# Designing a minibinder against a DUF3553 protein

A tryptophan, the only one in the target sequence, sits in a helix at the binding site of this bacterial DUF3553 domain-containing protein. The site also takes in strands and loops bearing both charged and nonpolar side chains.

Target sequence: MRPRLYLKVGDMVRHKHYCAWGNGEVIEEKHSTLPGGLCLVRVSFEDGMERTFINDLNSECCCYYAGLRLFGF

Starting minibinder, 74 residues: GPPPIITNPKEEEATIESVEEKDGNLIITVIDKKGKKHIVKIKPFEPYEPGYTVPMFFDENDKPALLMVTEAAQ

A model of the two together, with the target as the first chain:
Amino acid sequence: MRPRLYLKVGDMVRHKHYCAWGNGEVIEEKHSTLPGGLCLVRVSFEDGMERTFINDLNSECCCYYAGLRLFGF
Amino acid sequence: GPPPIITNPKEEEATIESVEEKDGNLIITVIDKKGKKHIVKIKPFEPYEPGYTVPMFFDENDKPALLMVTEAAQ
């Protein structure tokens, strides 16, 4: 069974469609109080913007499917 | 459709007043702490119910675009 959550604090990411954002670092995780509820991550990008994404691989709207990709091992 | 991009650092706590299903999406009315109503059209990411407390997350145009449940009505 694959893990439900894609990213964790400290992960480095890049968006394959929004190259102008630069590199991003996951700085916060937020979770709904409901079992199986929303899971979000906040990512700080080199362009100076913080962006929040859905982080649940079971969600069709997970940031992975939207093009946010882990890199840098 | 694609999820909204949440670039606004603003989060405002609200309470769900009503939930209506329309065309596979939900039309959710919430009441913020100032008593102002907001109508939010979102996918059914959670089992939203009246009385739940939800921070609203806002898009780049200052419109509510995502709700996360932080307190269920108990």

All structures and outcomes here are computed, and none has been checked by experiment. Each round applies mutations to the working design, meaning the best binder so far. Residues belong to the binder unless identified as the target's.

## Round 1: P9G/K41E/T70I

Loop residue Pro9 and strand residue Lys41 have no steady target contact, while Thr70 makes a backbone hydrogen bond to target Thr33. A colleague expects P9G/K41E/T70I to bind more poorly. Do you agree?

Prediction: No, it binds far more strongly, and all three mutations enter the working design. The Gly9 backbone hydrogen-bonds to target Arg42 and the backbone of target Glu50. Glu41 stays free, and Ile70 only grazes target Thr33. The binder's N-terminal loop rearranges, with Ile6 trading target Thr52 for Tyr18. Glycine offers flexibility and an amide hydrogen that proline lacks, which may help, although its contribution is not isolated.

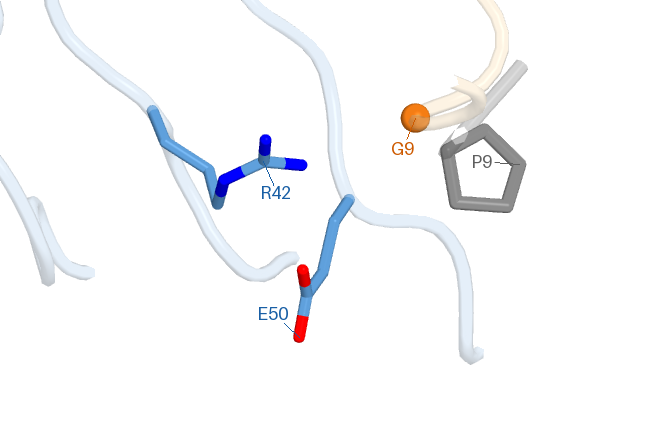
P9G beside target Arg42 and Glu50, with the old side chain gray, the new one orange and target residues blue. In every panel, a dashed line is a polar contact in that particular model; the text counts only contacts that most of the models share.

## Round 2: P47E/T53I/D62N

Loop residue Pro47 rests against target Leu34, whereas Thr53 and Asp62 have no lasting partner. Suppose you are ordering P47E/T53I/D62N: should you expect better or worse binding?

Prediction: Far worse, with no reliable placement of the binder. A charged glutamate may be a poor substitute for a rigid, nonpolar ring beside leucine.

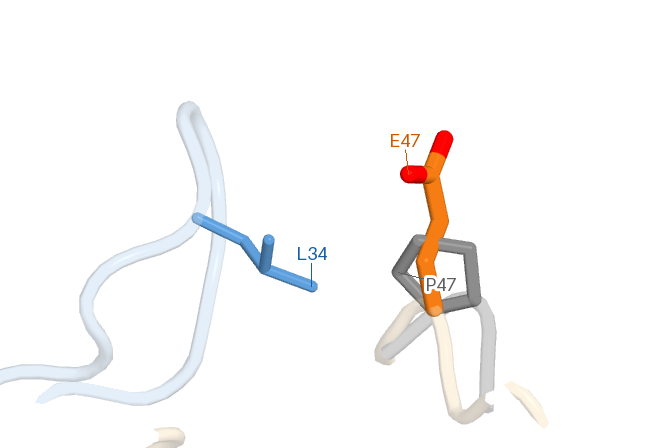
P47E overlaid on the earlier pose, beside target Leu34.

## Round 3: E46L/M68Q

Loop residue Glu46 hydrogen-bonds to target Ser32 and the backbone of target Leu38. Met68, on the fifth strand, lies against target Lys30, His31, Ser32, Leu38 and Leu40. Is E46L/M68Q expected to enhance or reduce affinity?

Prediction: Reduce it greatly, leaving the complex uncertain. Leucine's side chain cannot hydrogen-bond, and glutamine brings a polar amide to a partly greasy surface, so either could be responsible.

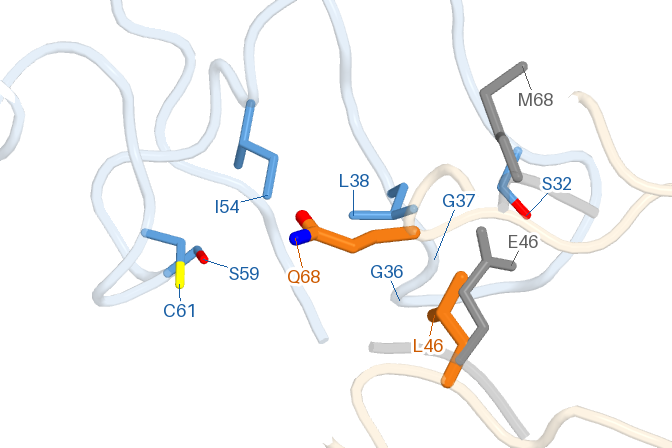
E46L/M68Q laid onto the earlier pose, near target Ser32, Gly37 and Leu38.

## Round 4: E11Y/E60M/L66F

Glu11, on the first strand, forms salt bridges with target Lys30 and Arg42. Leu66, on the fifth, touches target Ile54, and the binder's Glu60 has no steady contact. Does E11Y/E60M/L66F push predicted affinity up or down?

Prediction: Sharply down, and no dependable pose emerges. Tyrosine gives up the charge that complements two basic residues, and phenylalanine may add crowding.

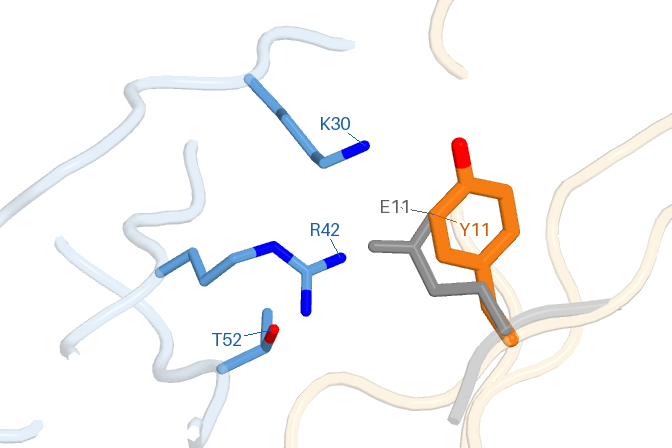
E11Y superimposed on the earlier pose, with target Lys30, Arg42 and Thr52.

## Round 5: E46D/L66F

Glu46 reaches target Ser32, Gly37 and Leu38, while Leu66 meets target Ile54. E46D/L66F keeps one position acidic and the other nonpolar. Is it likely to strengthen binding?

Prediction: No, it weakens binding greatly, and the binder cannot be placed with confidence. Size may matter as well as chemical class, since aspartate is shorter than glutamate and phenylalanine bulkier than leucine.

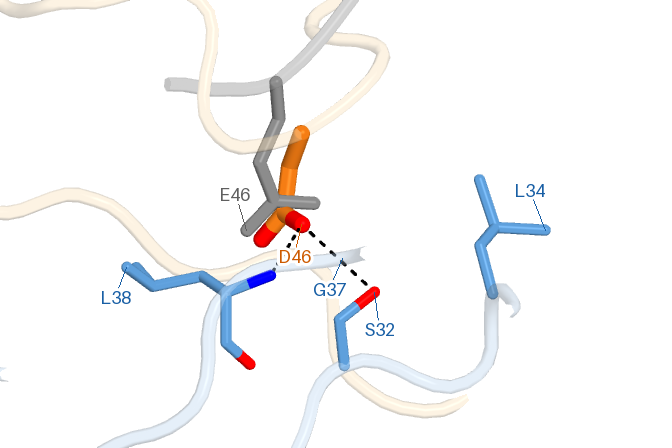
E46D with target Ser32, Leu34, Gly37 and Leu38.

## Round 6: K43H/F45E

Lys43 forms a salt bridge with target Glu60 and touches target Cys61. In the same loop, Phe45 covers target Leu38, Ile54 and Cys61. Which label fits K43H/F45E: beneficial, detrimental or neutral?

Prediction: Strongly detrimental, with no trustworthy complex. Mostly neutral histidine probably weakens the ion pair, while glutamate would put a charge against a hydrophobic patch.

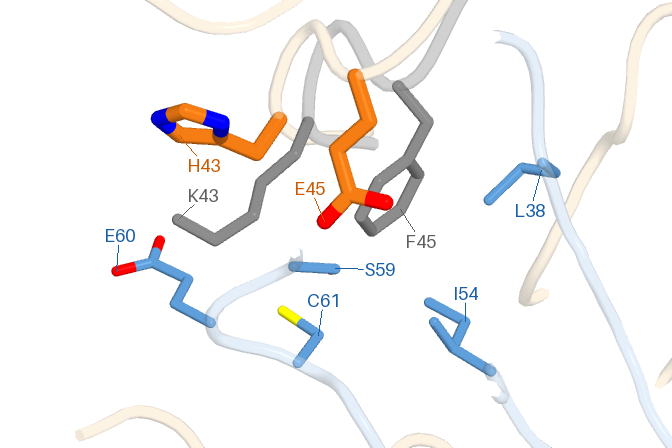
K43H/F45E on the earlier pose, near target Leu38, Ile54, Glu60 and Cys61.

## Round 7: T7I/E11K

Loop residue Thr7 hydrogen-bonds to the backbone of target Thr52, and Glu11 pairs with target Lys30 and Arg42. Your colleague expects weaker binding from T7I/E11K. Is that so?

Prediction: Yes, much weaker, and the pose is unresolved. Isoleucine lacks threonine's hydroxyl, and lysine would probably be repelled by the target's basic pair.

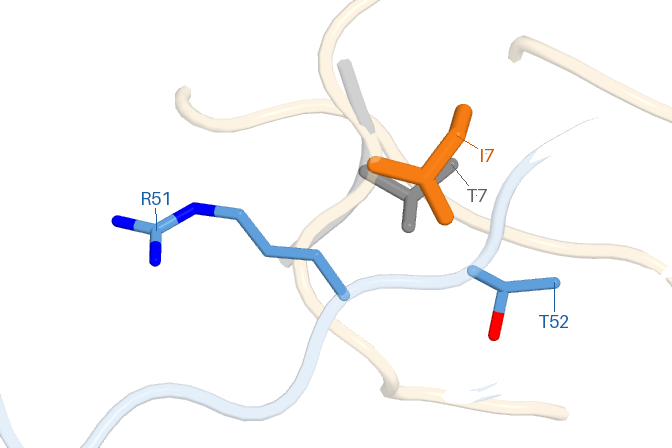
T7I overlaid on the earlier pose, beside target Arg51 and Thr52.

## Round 8: T7V/K43Q/V69T

Thr7 bonds to target Thr52, and Lys43 pairs with target Glu60. Val69, on the fifth strand, makes backbone hydrogen bonds to target Ser32 and Thr33 and leans on target Leu34. Before ordering T7V/K43Q/V69T, would you expect better or worse binding?

Prediction: Much worse. Val7 rests on target Arg51 without the hydrogen bond, Gln43 only brushes its partners, and Thr69 keeps most of valine's contacts. Ile6 also leaves target Tyr18 and Trp21. The lost polar links at positions 7 and 43 are plausible causes.

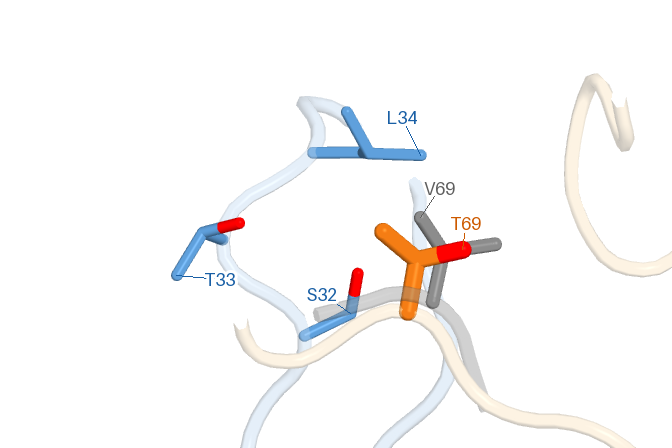
V69T alongside target Ser32, Thr33 and Leu34.

## Round 9: T53I/P55K

Thr53 and Pro55 lie on the fourth strand, neither in steady contact with the target. Is T53I/P55K expected to raise or lower affinity?

Prediction: Raise it, and both mutations join the working design. Neither new residue engages the target, so contacts do not explain the gain. One possibility is a steadier binder, because isoleucine suits strands and proline often disrupts them.

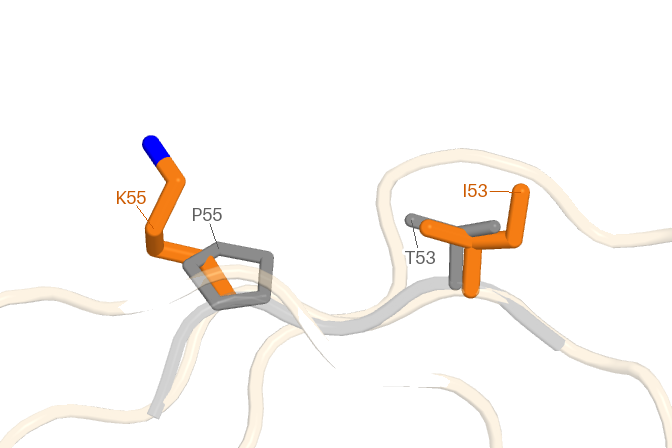
T53I/P55K, with no target residue close enough to draw.

## Round 10: I5A/E11Q/F45L

Loop residue Ile5 skims the target, Glu11 bridges target Lys30 and Arg42, and Phe45 spans target Leu38, Ile54 and Cys61. Which way does I5A/E11Q/F45L move predicted affinity?

Prediction: Far down. Ala5 grazes target Trp21, Gln11 scarcely reaches target Lys30, and Leu45 retains only target Leu38. Glutamine preserves glutamate's shape without its charge, so lost salt bridges and reduced hydrophobic coverage may both contribute.

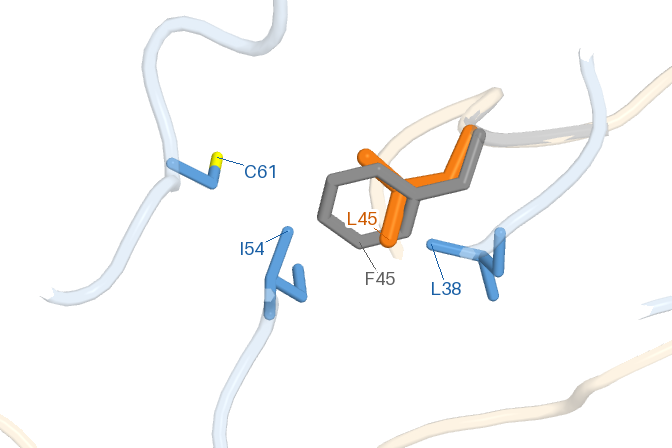
F45L facing target Leu38, Ile54 and Cys61.

## Round 11: E11M/M68V

Glu11 pairs with target Lys30 and Arg42, while Met68 stretches across target Lys30 to Ser32, Leu38 and Leu40. Is E11M/M68V likely to tighten binding?

Prediction: No, binding falls steeply, and no convincing arrangement appears. Methionine cannot form salt bridges, and short, branched valine probably cannot span the surface that Met68 covers.

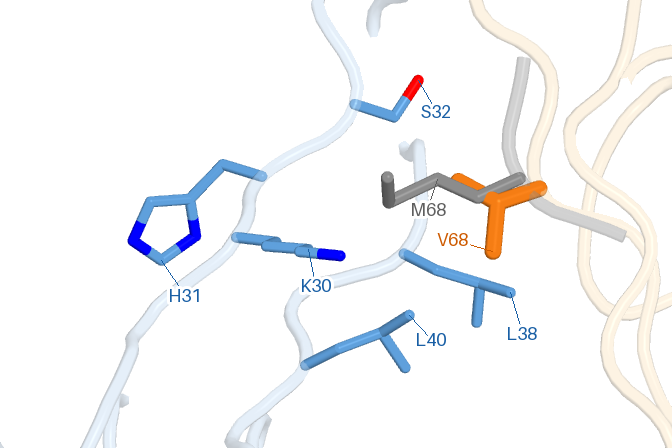
M68V with target Lys30, His31, Ser32, Leu38 and Leu40.

## Round 12: E11R/F45Y/L66R

Glu11 faces target Lys30 and Arg42, and Phe45 and Leu66 both contact target Ile54. Would you call E11R/F45Y/L66R beneficial, detrimental or neutral?

Prediction: Highly detrimental, with the binder's position in doubt. Arg11 would face like charges and Arg66 a nonpolar surface, both plausible penalties. The tyrosine's effect cannot be separated from theirs.

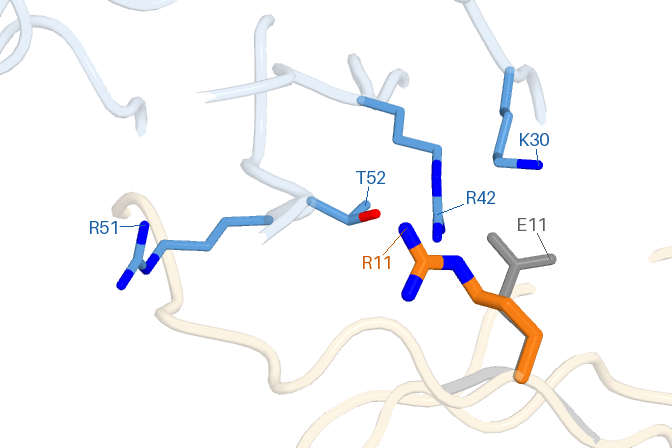
E11R laid onto the earlier pose, near target Lys30, Arg42, Arg51 and Thr52.

## Round 13: E11I/I70W

Glu11 holds its salt bridges to target Lys30 and Arg42, and Ile70, on the fifth strand, lightly touches target Thr33. A colleague predicts poorer binding for E11I/I70W. Would you?

Prediction: Yes, far poorer. Ile11 merely brushes target Lys30, and Gly9 loses its bond to target Arg42. Trp70 makes a backbone hydrogen bond to target Thr33, and binder Glu60 gains a salt bridge with target Arg51, but these gains apparently cannot compensate.

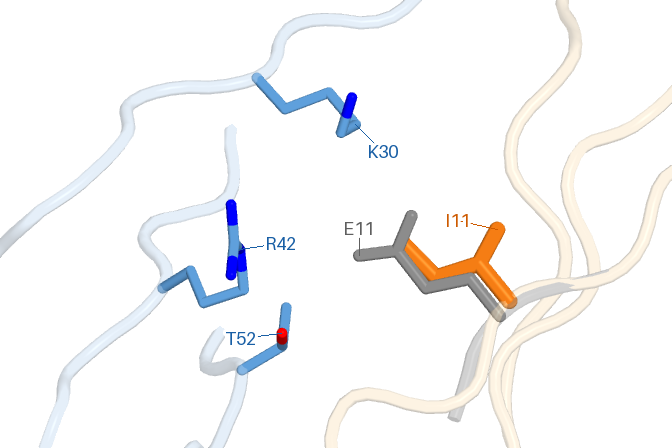
E11I beside target Lys30, Arg42 and Thr52.

## Round 14: P4M/T7Q/K43H

Loop residue Pro4 grazes target Tyr18 and Ala66, Thr7 bonds to target Thr52, and Lys43 engages target Glu60 and Cys61. If you order P4M/T7Q/K43H, should you expect better or worse binding?

Prediction: Worse. Met4 and His43 have no steady partners, and Gln7 only skims target Glu50 and Arg51. As in round 8, losing both the hydrogen bond and the salt bridge offers a likely explanation.

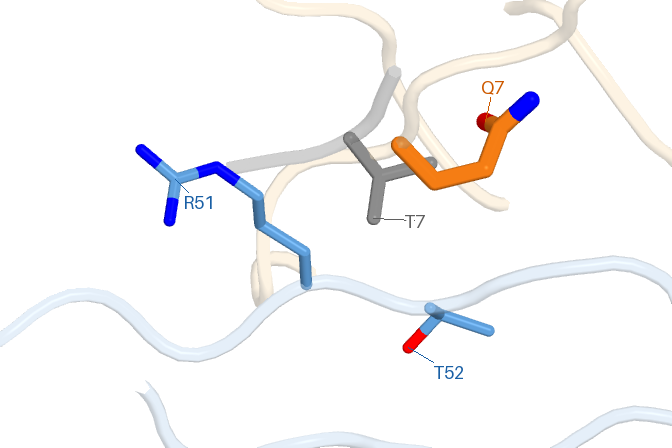
T7Q next to target Arg51 and Thr52.

## Round 15: F45Y/F57M

Phe45 sits on target Leu38, Ile54 and Cys61. Phe57, on the fourth strand, contacts target Lys30, Leu40 and Thr52. Is F45Y/F57M expected to enhance or reduce affinity?

Prediction: Reduce it. Tyr45 keeps the same partners, but Met57 retains only target Leu40. N-terminal contacts also shift, costing Thr7 its hydrogen bond. Thinner packing at position 57 may be responsible, though tyrosine's hydroxyl could also be unwelcome on a nonpolar patch.

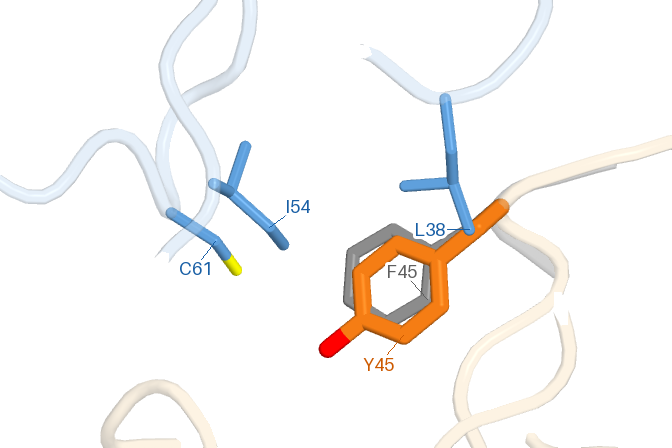
F45Y with target Leu38, Ile54 and Cys61.

## Round 16: F45Y/E46W/L66V

Phe45 and Leu66 share target Ile54, while Glu46 hydrogen-bonds to target Ser32 and Leu38. Does F45Y/E46W/L66V send modelled affinity up or down?

Prediction: Steeply down, without a credible pose. Tryptophan probably cannot reproduce glutamate's hydrogen bonds and may crowd the target loop, while valine has less reach than leucine.

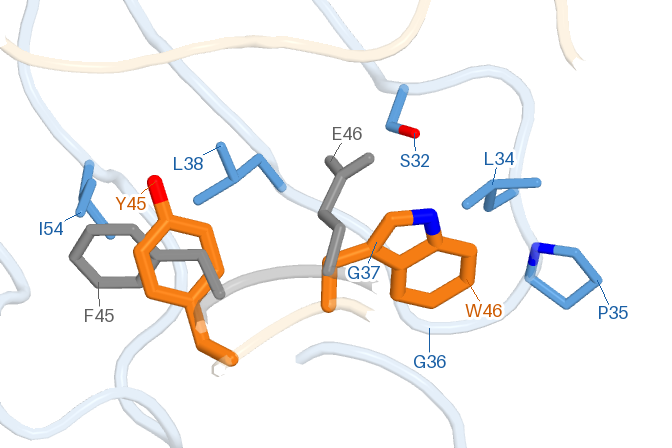
F45Y/E46W superimposed on the earlier pose, near target Ser32, Leu34, Leu38 and Ile54.

## Round 17: T7D/A14G/K34D

Thr7 bonds to the backbone of target Thr52. Strand residue Ala14 and loop residue Lys34 make no lasting contact. Is T7D/A14G/K34D likely to strengthen binding?

Prediction: No, it weakens binding. Asp7 lies against target Arg51 without a salt bridge, and Gly9 loses its bond to target Arg42. Aspartate's side chain probably cannot replace threonine as a hydrogen-bond donor, and Gly14 may loosen its strand.

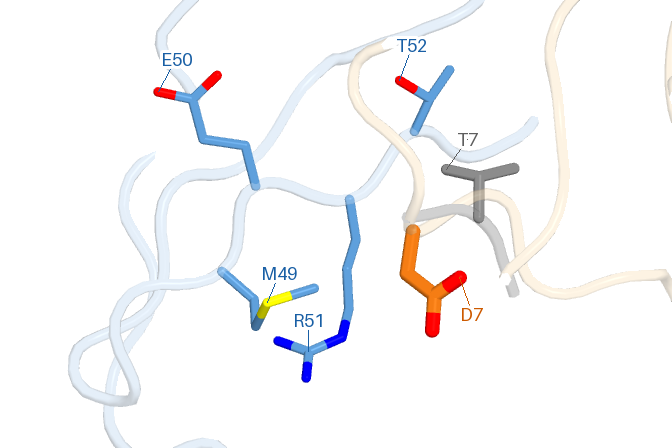
T7D alongside target Met49, Glu50, Arg51 and Thr52.

## Round 18: I5S/E46D/M68F

Ile5 brushes target Thr52 to Ile54 and Cys61, while Glu46 and Met68 both engage target Ser32 and Leu38. How would you label I5S/E46D/M68F: beneficial, detrimental or neutral?

Prediction: Very detrimental. Ser5 makes only slight contact. Asp46 keeps the bond to target Leu38 but misses target Ser32. Phe68 retains methionine's partners, yet Glu11 loses its bridge to target Lys30, and Val69 its bond to target Ser32. A shorter acid and a bulkier ring may together disturb the polar network.

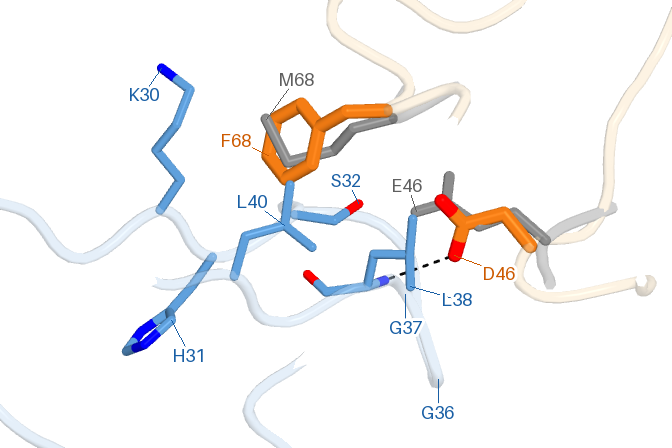
E46D/M68F near target Lys30, Ser32, Leu38 and Leu40.

## Round 19: P4D/I5Y/E46Y

Pro4 and Ile5 touch the target only lightly, and Glu46 hydrogen-bonds to target Ser32 and Leu38. Your colleague expects P4D/I5Y/E46Y to bind less well. Do you share that view?

Prediction: Yes, it binds far less well. Asp4 remains marginal, while Tyr5 settles against target Trp21, Arg51 and Phe53. Tyr46 meets target Leu34, Gly36 and Gly37 without glutamate's hydrogen bonds, and Gly9 loses its backbone pairing with target Glu50. The extra packing seems unable to repay those losses.

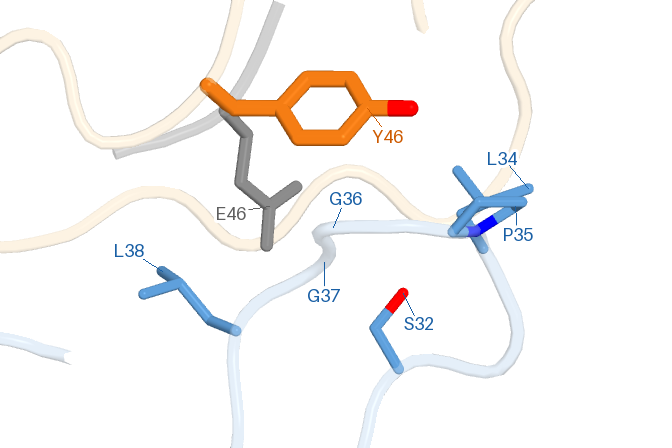
E46Y beside target Ser32 and Leu34 through Leu38.

## What the predictions favor

The best design overall comes from round 9 and carries P9G/K41E/T53I/P55K/T70I. It is predicted to bind far better than the start, with a confidently modelled interface.

Final sequence: GPPPIITNGKEEEATIESVEEKDGNLIITVIDKKGKKHIVEIKPFEPYEPGYIVKMFFDENDKPALLMVIEAAQ

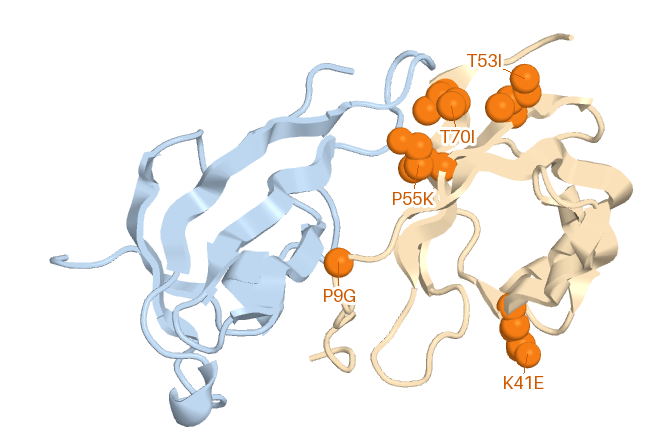
The final complex, with the target pale blue, the binder pale orange and side chains that differ from the start as orange spheres.

Because every round combines mutations, preferences at single positions are inferences. The predictions most consistently favor two glutamates: Glu11 against target Lys30 and Arg42, and Glu46 reaching both target Ser32 and the backbone of target Leu38. Every variant replacing either fares far worse, even with glutamine at 11 or aspartate at 46. Lys43 supplies a positive partner for target Glu60.

The target's nonpolar surface around Leu38, Leu40 and Ile54 favors phenylalanines at binder positions 45 and 57, leucine at 66 and flexible methionine at 68. Pro47 and Val69 cover target Leu34, with Val69 also pairing backbone to backbone with target Thr33. In the N-terminal loop, the favored arrangement has Ile6 on target Tyr18 and Trp21, a threonine hydroxyl at 7 and a glycine backbone at 9.

The predictions argue against removing these charge pairs, placing charges on the nonpolar surface, resizing its packing partners or trading hydrogen bonds for bulk. Both gains keep the main contacting side chains and include replacing a proline that has no steady target contact.